# Designing a minibinder against an LprI family lysozyme inhibitor

The surface this binder covers is a set of helical segments and neighboring loops on an LprI family lysozyme inhibitor from Desulfovibrionaceae. It combines a hydrophobic patch, a cluster of glutamates and a polar rim. Our starting design, a 74-residue minibinder, meets it mainly with its first helix. Every structure and outcome here is a computed prediction, with no binding measurements behind it.

Target sequence, possibly one domain of the protein: MRFGKWTLDICLLGSLVLLQSSLTHANPTAREELAPGFNDCISRSSSANEMRQCNAKAIQYWKDRLDKALSRTGARCEQANQPEICKKRLEQSQTAWQDYVDMMAEYVMEVNGGGSEGLVEQGAFRAEAIRAQVRILE

Starting binder: QMSTEEAIFKLRFLLRRAFPDDDDDDDDDDARDVFDRAAKKIINKMKKAQGLDDDTVAALEEYAEEFKRRHFRR

Modelled complex:
């Protein structure tokens, strides 16, 4: 769901509101799968290693999208007041983001007990983090 | 053959993605019905794909109810 923005139409008073469901898009309670075919891949998996392979596919799916989003975002720097500074700030931001993701991924593995289950949760976290970054940049 | 413990981990993993903790939520009956249908669909797919026996399916159903209680905070 996109937020914040929609209260607003409702400032017609709590009103009719109900009509604005157009918003909330799909069924609001269940989140979309992490990547196309991901839930099926997990369901078919017979082991933590196979679940990690599903995660690797989701990671690759979002990495490809991140590359495209970074290209578009970088190209927008040509419109900036100082294009070279814009590009440098984007590059620095991506470096900091990657460092954050790497450290957070280690925390996610440990907090889930380490071992094979921790590694499964870690891989999903990485795919989710990349997806979130793509959504910020698009 | 997947153990019950492995099956519960997989179900927890899928439910955490579909119903993340950071979505605090609707307490209404419609939201709970959506959960019940999603969890049943996941468990049935796992049963079919992994040949889970009835005892494991019962454990998964019990776990889903516990997950639901925590997620909707009643």

On the binder's first helix, Phe9, Phe13 and Leu14 face the hydrophobic patch, while Arg12, Arg16 and Arg17 face the glutamates. The following loop and second helix reach the rim. Each round mutates the working design, meaning the best so far, and is judged against it. Mutations always refer to the binder.

## Round 1: F13D

What happens if aspartate replaces the phenylalanine in the first helix at position 13?

Result: The variant is expected to be a far weaker binder. Phe13 lies against the target's Phe38, Ile42, Met51, Val120, Glu121 and Ala124, whereas with aspartate no reliable bound arrangement emerges. The likely reason is that a short, charged side chain leaves this largely hydrophobic pocket unfilled and brings negative charge near Glu121. We keep the starting design.

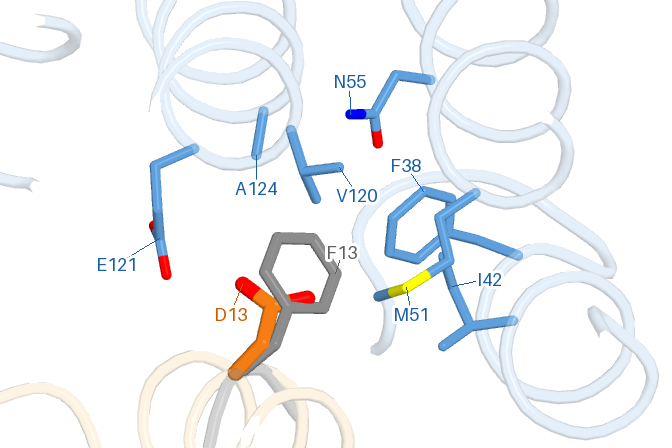
F13D overlaid on the earlier pose, with the old side chain gray, the new one orange and target residues blue, including Phe38, Ile42, Met51 and Val120. Throughout, dashed lines are the polar contacts of just the one model drawn; the text counts only contacts that most of the models share.

## Round 2: M2D, R17Q, A18I

How does the binder fare with an aspartate near its N-terminus, plus glutamine and isoleucine at the end of the first helix?

Result: Predicted affinity decreases sharply. Asp2 loses the methionine's contact with target Ser46. Gln17 hydrogen-bonds to target Glu128 but cannot reproduce the arginine's salt bridges to Glu121 and Glu128. Ile18 retains the backbone hydrogen bond to target Arg31 and adds packing against Ala30 and Asn39, while binder Lys10, Arg16 and Gln50 lose some hydrogen bonding. The missing charge is a plausible cause, though we cannot separate the mutations. None is kept.

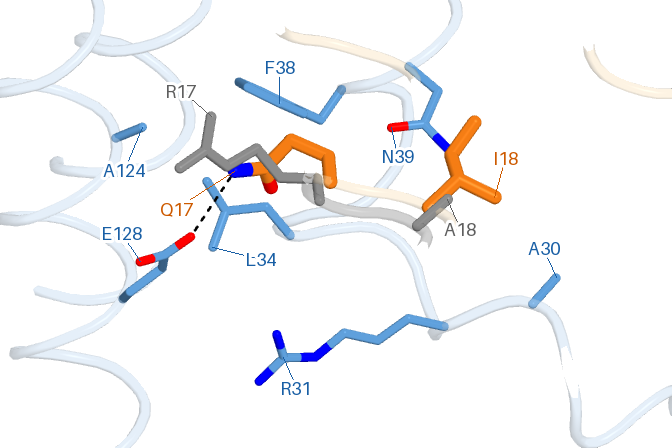
R17Q and A18I near target Ala30, Arg31, Asn39 and Glu128.

## Round 3: F9Q, R17K, D22W

What follows from glutamine at 9, lysine at 17 and tryptophan in the loop at 22?

Result: The variant ranks far worse and is dropped. Previously, Phe9 covered target Met51, Glu117 and Val120, Arg17 paired with glutamates, and Asp22 formed a salt bridge with target Arg31. The new binding mode is too uncertain to read. Lysine preserves a charge, but losing the aromatic ring or the loop's acid could each be costly.

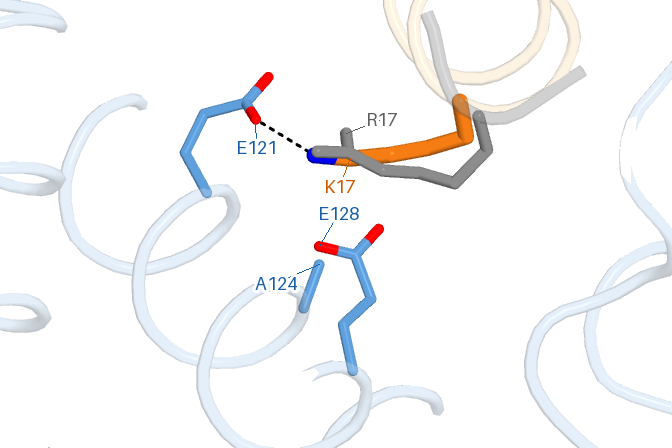
R17K with target Glu121, Ala124 and Glu128.

## Round 4: E62R

Does reversing a charge on the third helix matter?

Result: Predicted affinity is essentially unchanged. Neither glutamate nor arginine makes a lasting target contact here, which probably explains the indifference. The working design stays.

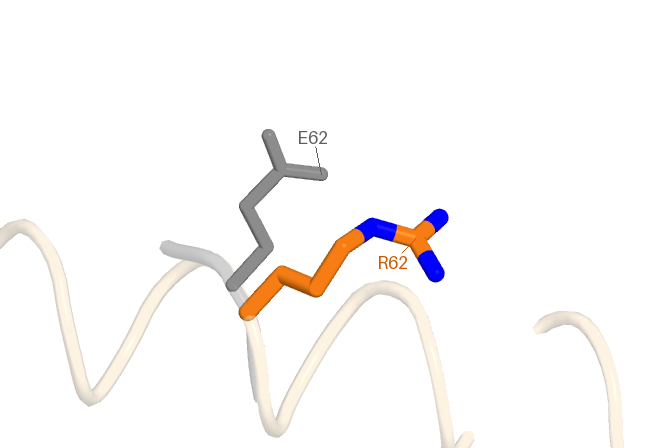
E62R, with no target residue close enough to draw.

## Round 5: L14D, V34A, A49I

What if the first helix takes an aspartate at 14, while the second takes a smaller side chain at 34 and a larger one at 49?

Result: Together, these mutations are predicted to destabilize the complex greatly. Leu14 rested on target Asn39 and Ile42, but Asp14 only grazes Ile42. Position 34 shifts its contact from target Thr29 to Pro28, and Ile49 settles against Ser43, which alanine hardly reached. Binder Lys10 also loses its hydrogen bonds to the target backbone at Ser43 and Ser45. Putting a charge at the hydrophobic patch's edge may contribute to the decline. We discard the set.

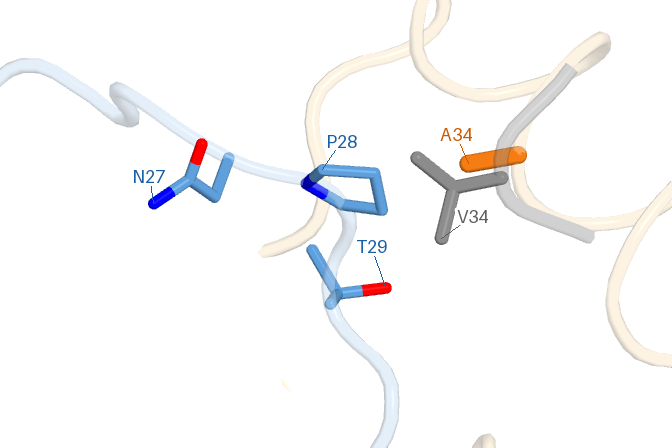
V34A beside target Asn27, Pro28 and Thr29.

## Round 6: L14A, D23Q, A31M

And if position 14 becomes alanine, alongside a neutral glutamine in the loop and methionine in the second helix?

Result: This variant scores far below the working design and is not retained. Ala14 has no stable target contact, and Gln23 gives up the aspartate's salt bridge to target Arg31. Met31 makes fuller contact with target Thr29 than alanine did. Both replacements of Leu14 remove packing, suggesting that its nonpolar bulk matters, although neither is tested alone.

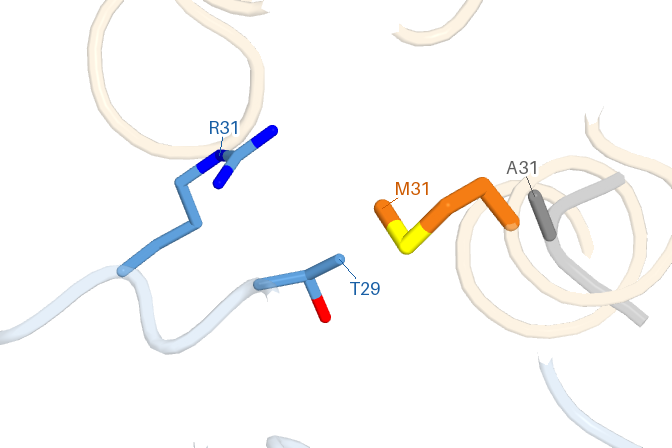
A31M near target Thr29 and Arg31, with the old binder overlaid on the new pose.

## Round 7: R17D, P20Y, Q50L

How does the complex respond to a charge reversal at 17, a loop tyrosine at 20 and leucine at 50 in the second helix?

Result: A much weaker binder is predicted, so we leave these mutations behind. Pro20 had leaned on target Arg31, and Gln50 had hydrogen-bonded to the target stretch from Ser43 to Ser46. The variant has no dependable placement. Repulsion between Asp17 and arginine's former partners, Glu121 and Glu128, is a reasonable but unisolated explanation.

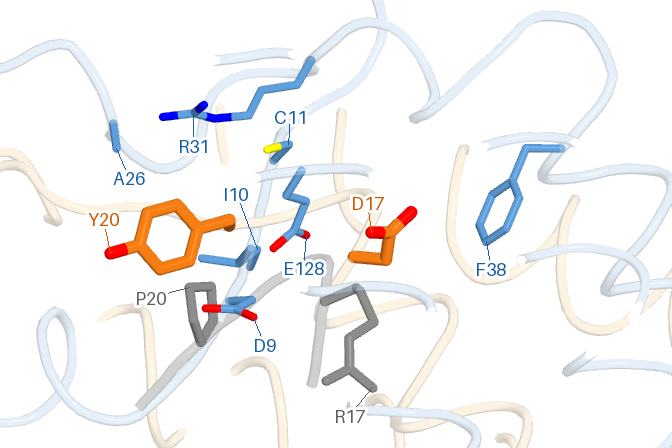
R17D and P20Y, with target residues including Arg31, Phe38 and Glu128.

## Round 8: F9Y, R16K, A49I

What do we get from tyrosine at 9, lysine at 16 and isoleucine at 49?

Result: The combination ranks worse and is set aside. Tyr9 preserves the ring's packing and adds a hydrogen bond to target Glu121. Lys16 maintains the salt bridge to Glu121 but loses arginine's hydrogen bond to target Asn112. Ile49 rests on target Ser43 and Arg44. These contacts offer no clear explanation for the decline.

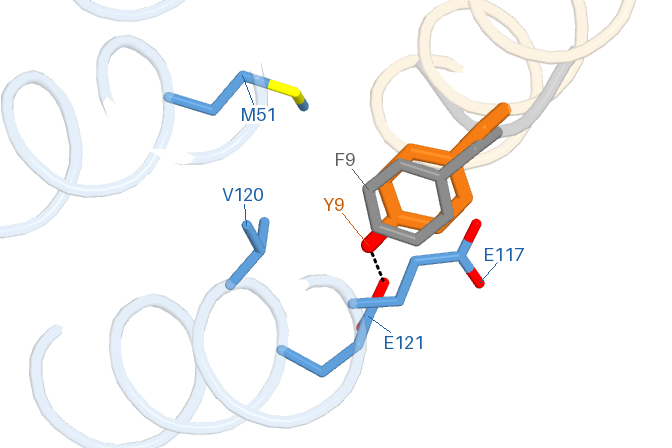
F9Y among target Met51, Glu117, Val120 and Glu121.

## Round 9: F9K, K10N, F13W

What is the effect of placing lysine, asparagine and tryptophan together on the first helix's binding face?

Result: Predicted affinity decreases steeply, and nothing carries forward. The original Lys10 does two jobs: its long chain lies along target Ile42 and Met51, and it hydrogen-bonds to the backbone of Ile42, Ser43 and Ser45. Asparagine may be too short for this, Lys9 removes a ring from the patch, and Trp13 may crowd the pocket. Without a trustworthy model of the complex, these remain inferences.

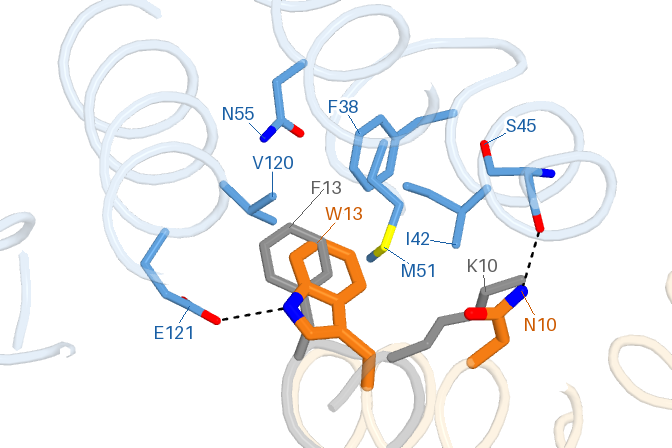
F13W and K10N, with target residues including Phe38, Ile42, Ser45 and Met51.

## Round 10: R16K

What does lysine at 16 do by itself?

Result: It scores about level with the working design, which remains in place. The salt bridge to target Glu121 survives and the hydrogen bond to Asn112 disappears, so that bond seems dispensable. This points toward F9Y, A49I or a combined effect as the source of the decline in round 8.

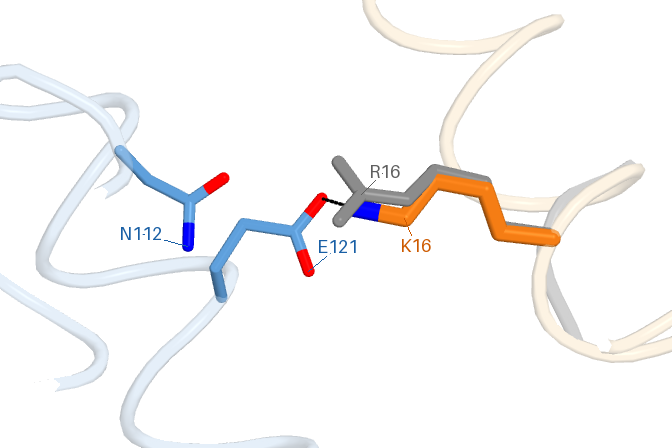
R16K beside target Asn112 and Glu121.

## Round 11: I42H

Suppose the binder's own Ile42, on its second helix, becomes histidine: what changes?

Result: The variant is expected to be a stronger binder. Isoleucine had no persistent target contact, whereas His42 packs against target Asn39. Elsewhere, binder Arg17 gains contact with target Ala124, and Gln50 loses its hydrogen bond to Ser46. A flat, polar ring plausibly suits the exposed asparagine and extends the interface. I42H joins the working design.

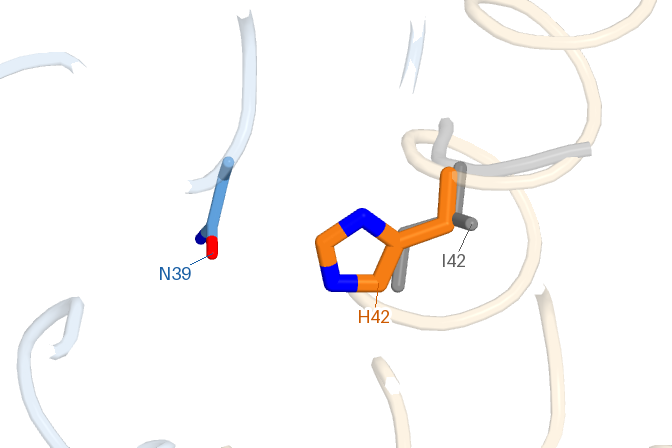
I42H next to target Asn39.

## Round 12: A7L, D23G, Q50L

How do leucines at 7 and 50 work alongside a glycine in the loop?

Result: Predicted affinity increases. Position 7, on the first helix, makes no regular target contact before or after. Gly23 gives up the salt bridge to target Arg31, and Leu50 merely brushes the stretch where glutamine made backbone hydrogen bonds. Meanwhile, binder Met46 and Ala49 gain packing on target Ser43 and Arg44, respectively.

The second helix may sit more comfortably, but no single mutation can take the credit. All three are carried forward, and Q50L's presence here suggests it was not the main problem in round 7.

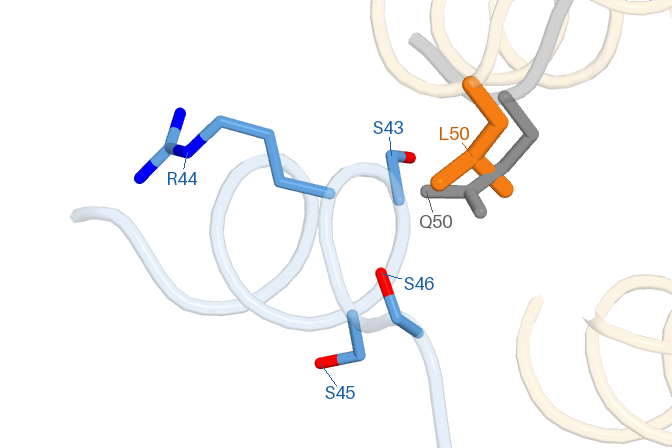
Q50L alongside target Ser43, Arg44, Ser45 and Ser46.

## Round 13: F9W

What does a larger aromatic ring do at position 9?

Result: The variant ranks about the same, so Phe9 stays. Trp9 still covers target Met51, Glu117 and Val120. It loses packing on Glu121 and adds a hydrogen bond to Glu117, while binder Arg12 loses its salt bridge to that glutamate. The gains and losses may cancel.

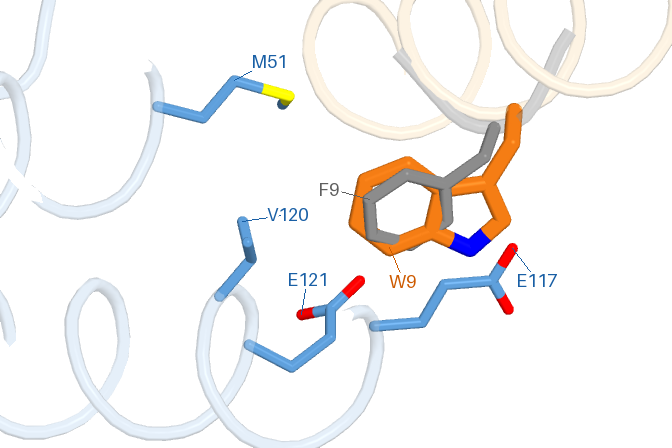
F9W with target Met51, Glu117, Val120 and Glu121.

## Round 14: D30A

Does removing an acid from the start of the second helix make a difference?

Result: The predicted stability of the complex hardly moves. Neither Asp30 nor Ala30 on the binder engages the target consistently, so there appears to be little at stake. The mutation is not adopted.

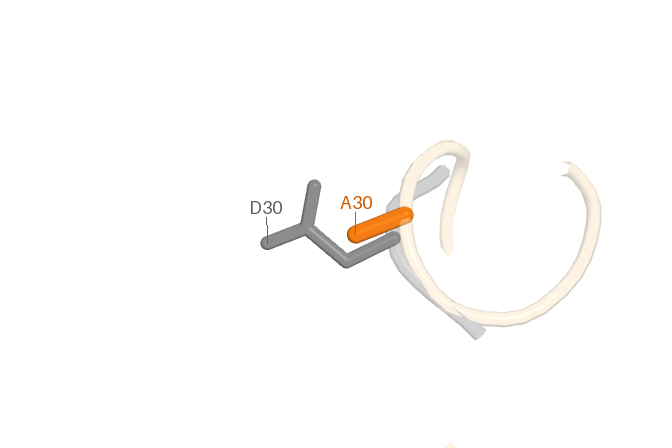
D30A, with no target residue within drawing range.

## Round 15: A31G, V34F, L50M

What comes of glycine, phenylalanine and methionine along the second helix?

Result: The set is predicted to destabilize the complex. Binder Ala31 and Val34 touched target Pro28 and Thr29, respectively, and both contacts vanish. Met50, like leucine, only skims the rim, and binder Asp22 loses its salt bridge to target Arg31. Glycine may loosen the helix, or phenylalanine may fit poorly beside the target loop. We retain the working design.

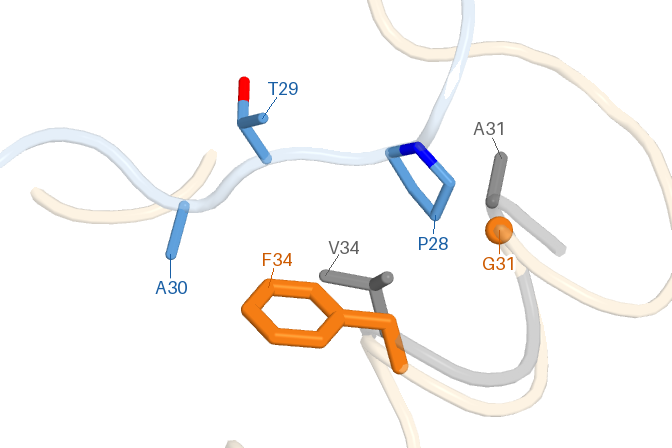
V34F and A31G near target Pro28, Thr29 and Ala30.

## Round 16: D28T

What happens when threonine replaces an aspartate in the binder's acidic loop?

Result: The two designs score about equally, and Asp28 is kept. Neither side chain holds a contact with the target, consistent with this charge contributing little.

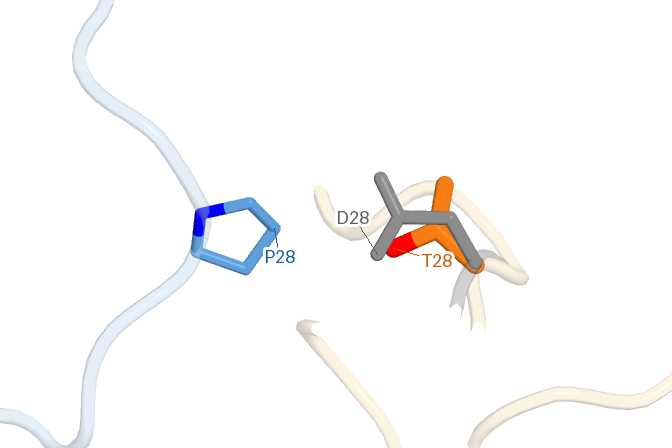
D28T near target Pro28.

## What this target wants from a binder

The best design is the one from round 12, carrying A7L, D23G, I42H and Q50L. It ranks far better than the start, and its interface is predicted with confidence.

Final binder: QMSTEELIFKLRFLLRRAFPDDGDDDDDDDARDVFDRAAKKHINKMKKALGLDDDTVAALEEYAEEFKRRHFRR

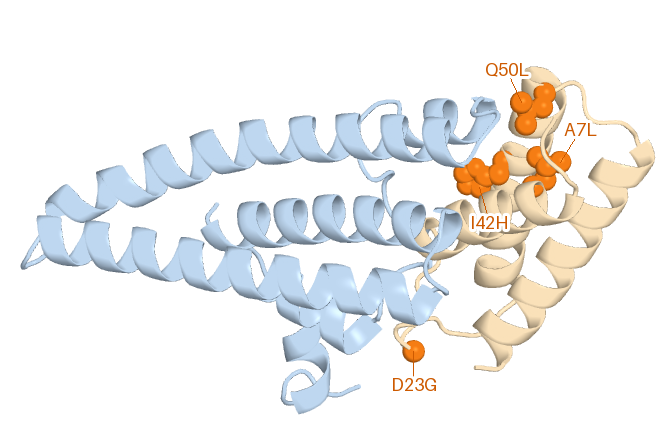
The final complex, with the target pale blue, the binder pale orange and side chains that differ from the start as orange spheres.

The predictions favor a hydrophobic center on the binder's first helix: Phe13 in the pocket, phenylalanine or tryptophan at 9, and a leucine-sized side chain at 14. Beside it, Lys10 supplies the reach to meet the target backbone, and positive charges at 12, 16 and 17 complement the target's glutamates. Lysine serves about as well as arginine at 16.

At the rim, they favor histidine at binder position 42 against target Asn39. The best design also keeps Asp22 paired with target Arg31 and compact side chains at 31 and 34, while doing without the polar contacts of Asp23 and Gln50. Changes at 28, 30 and 62 make little difference.

The clearest thing to avoid is an acid at 13. Evidence from combined mutations also argues against losing the ring at 9, shrinking Leu14 or removing the positive charge at 17, even when other contacts are gained.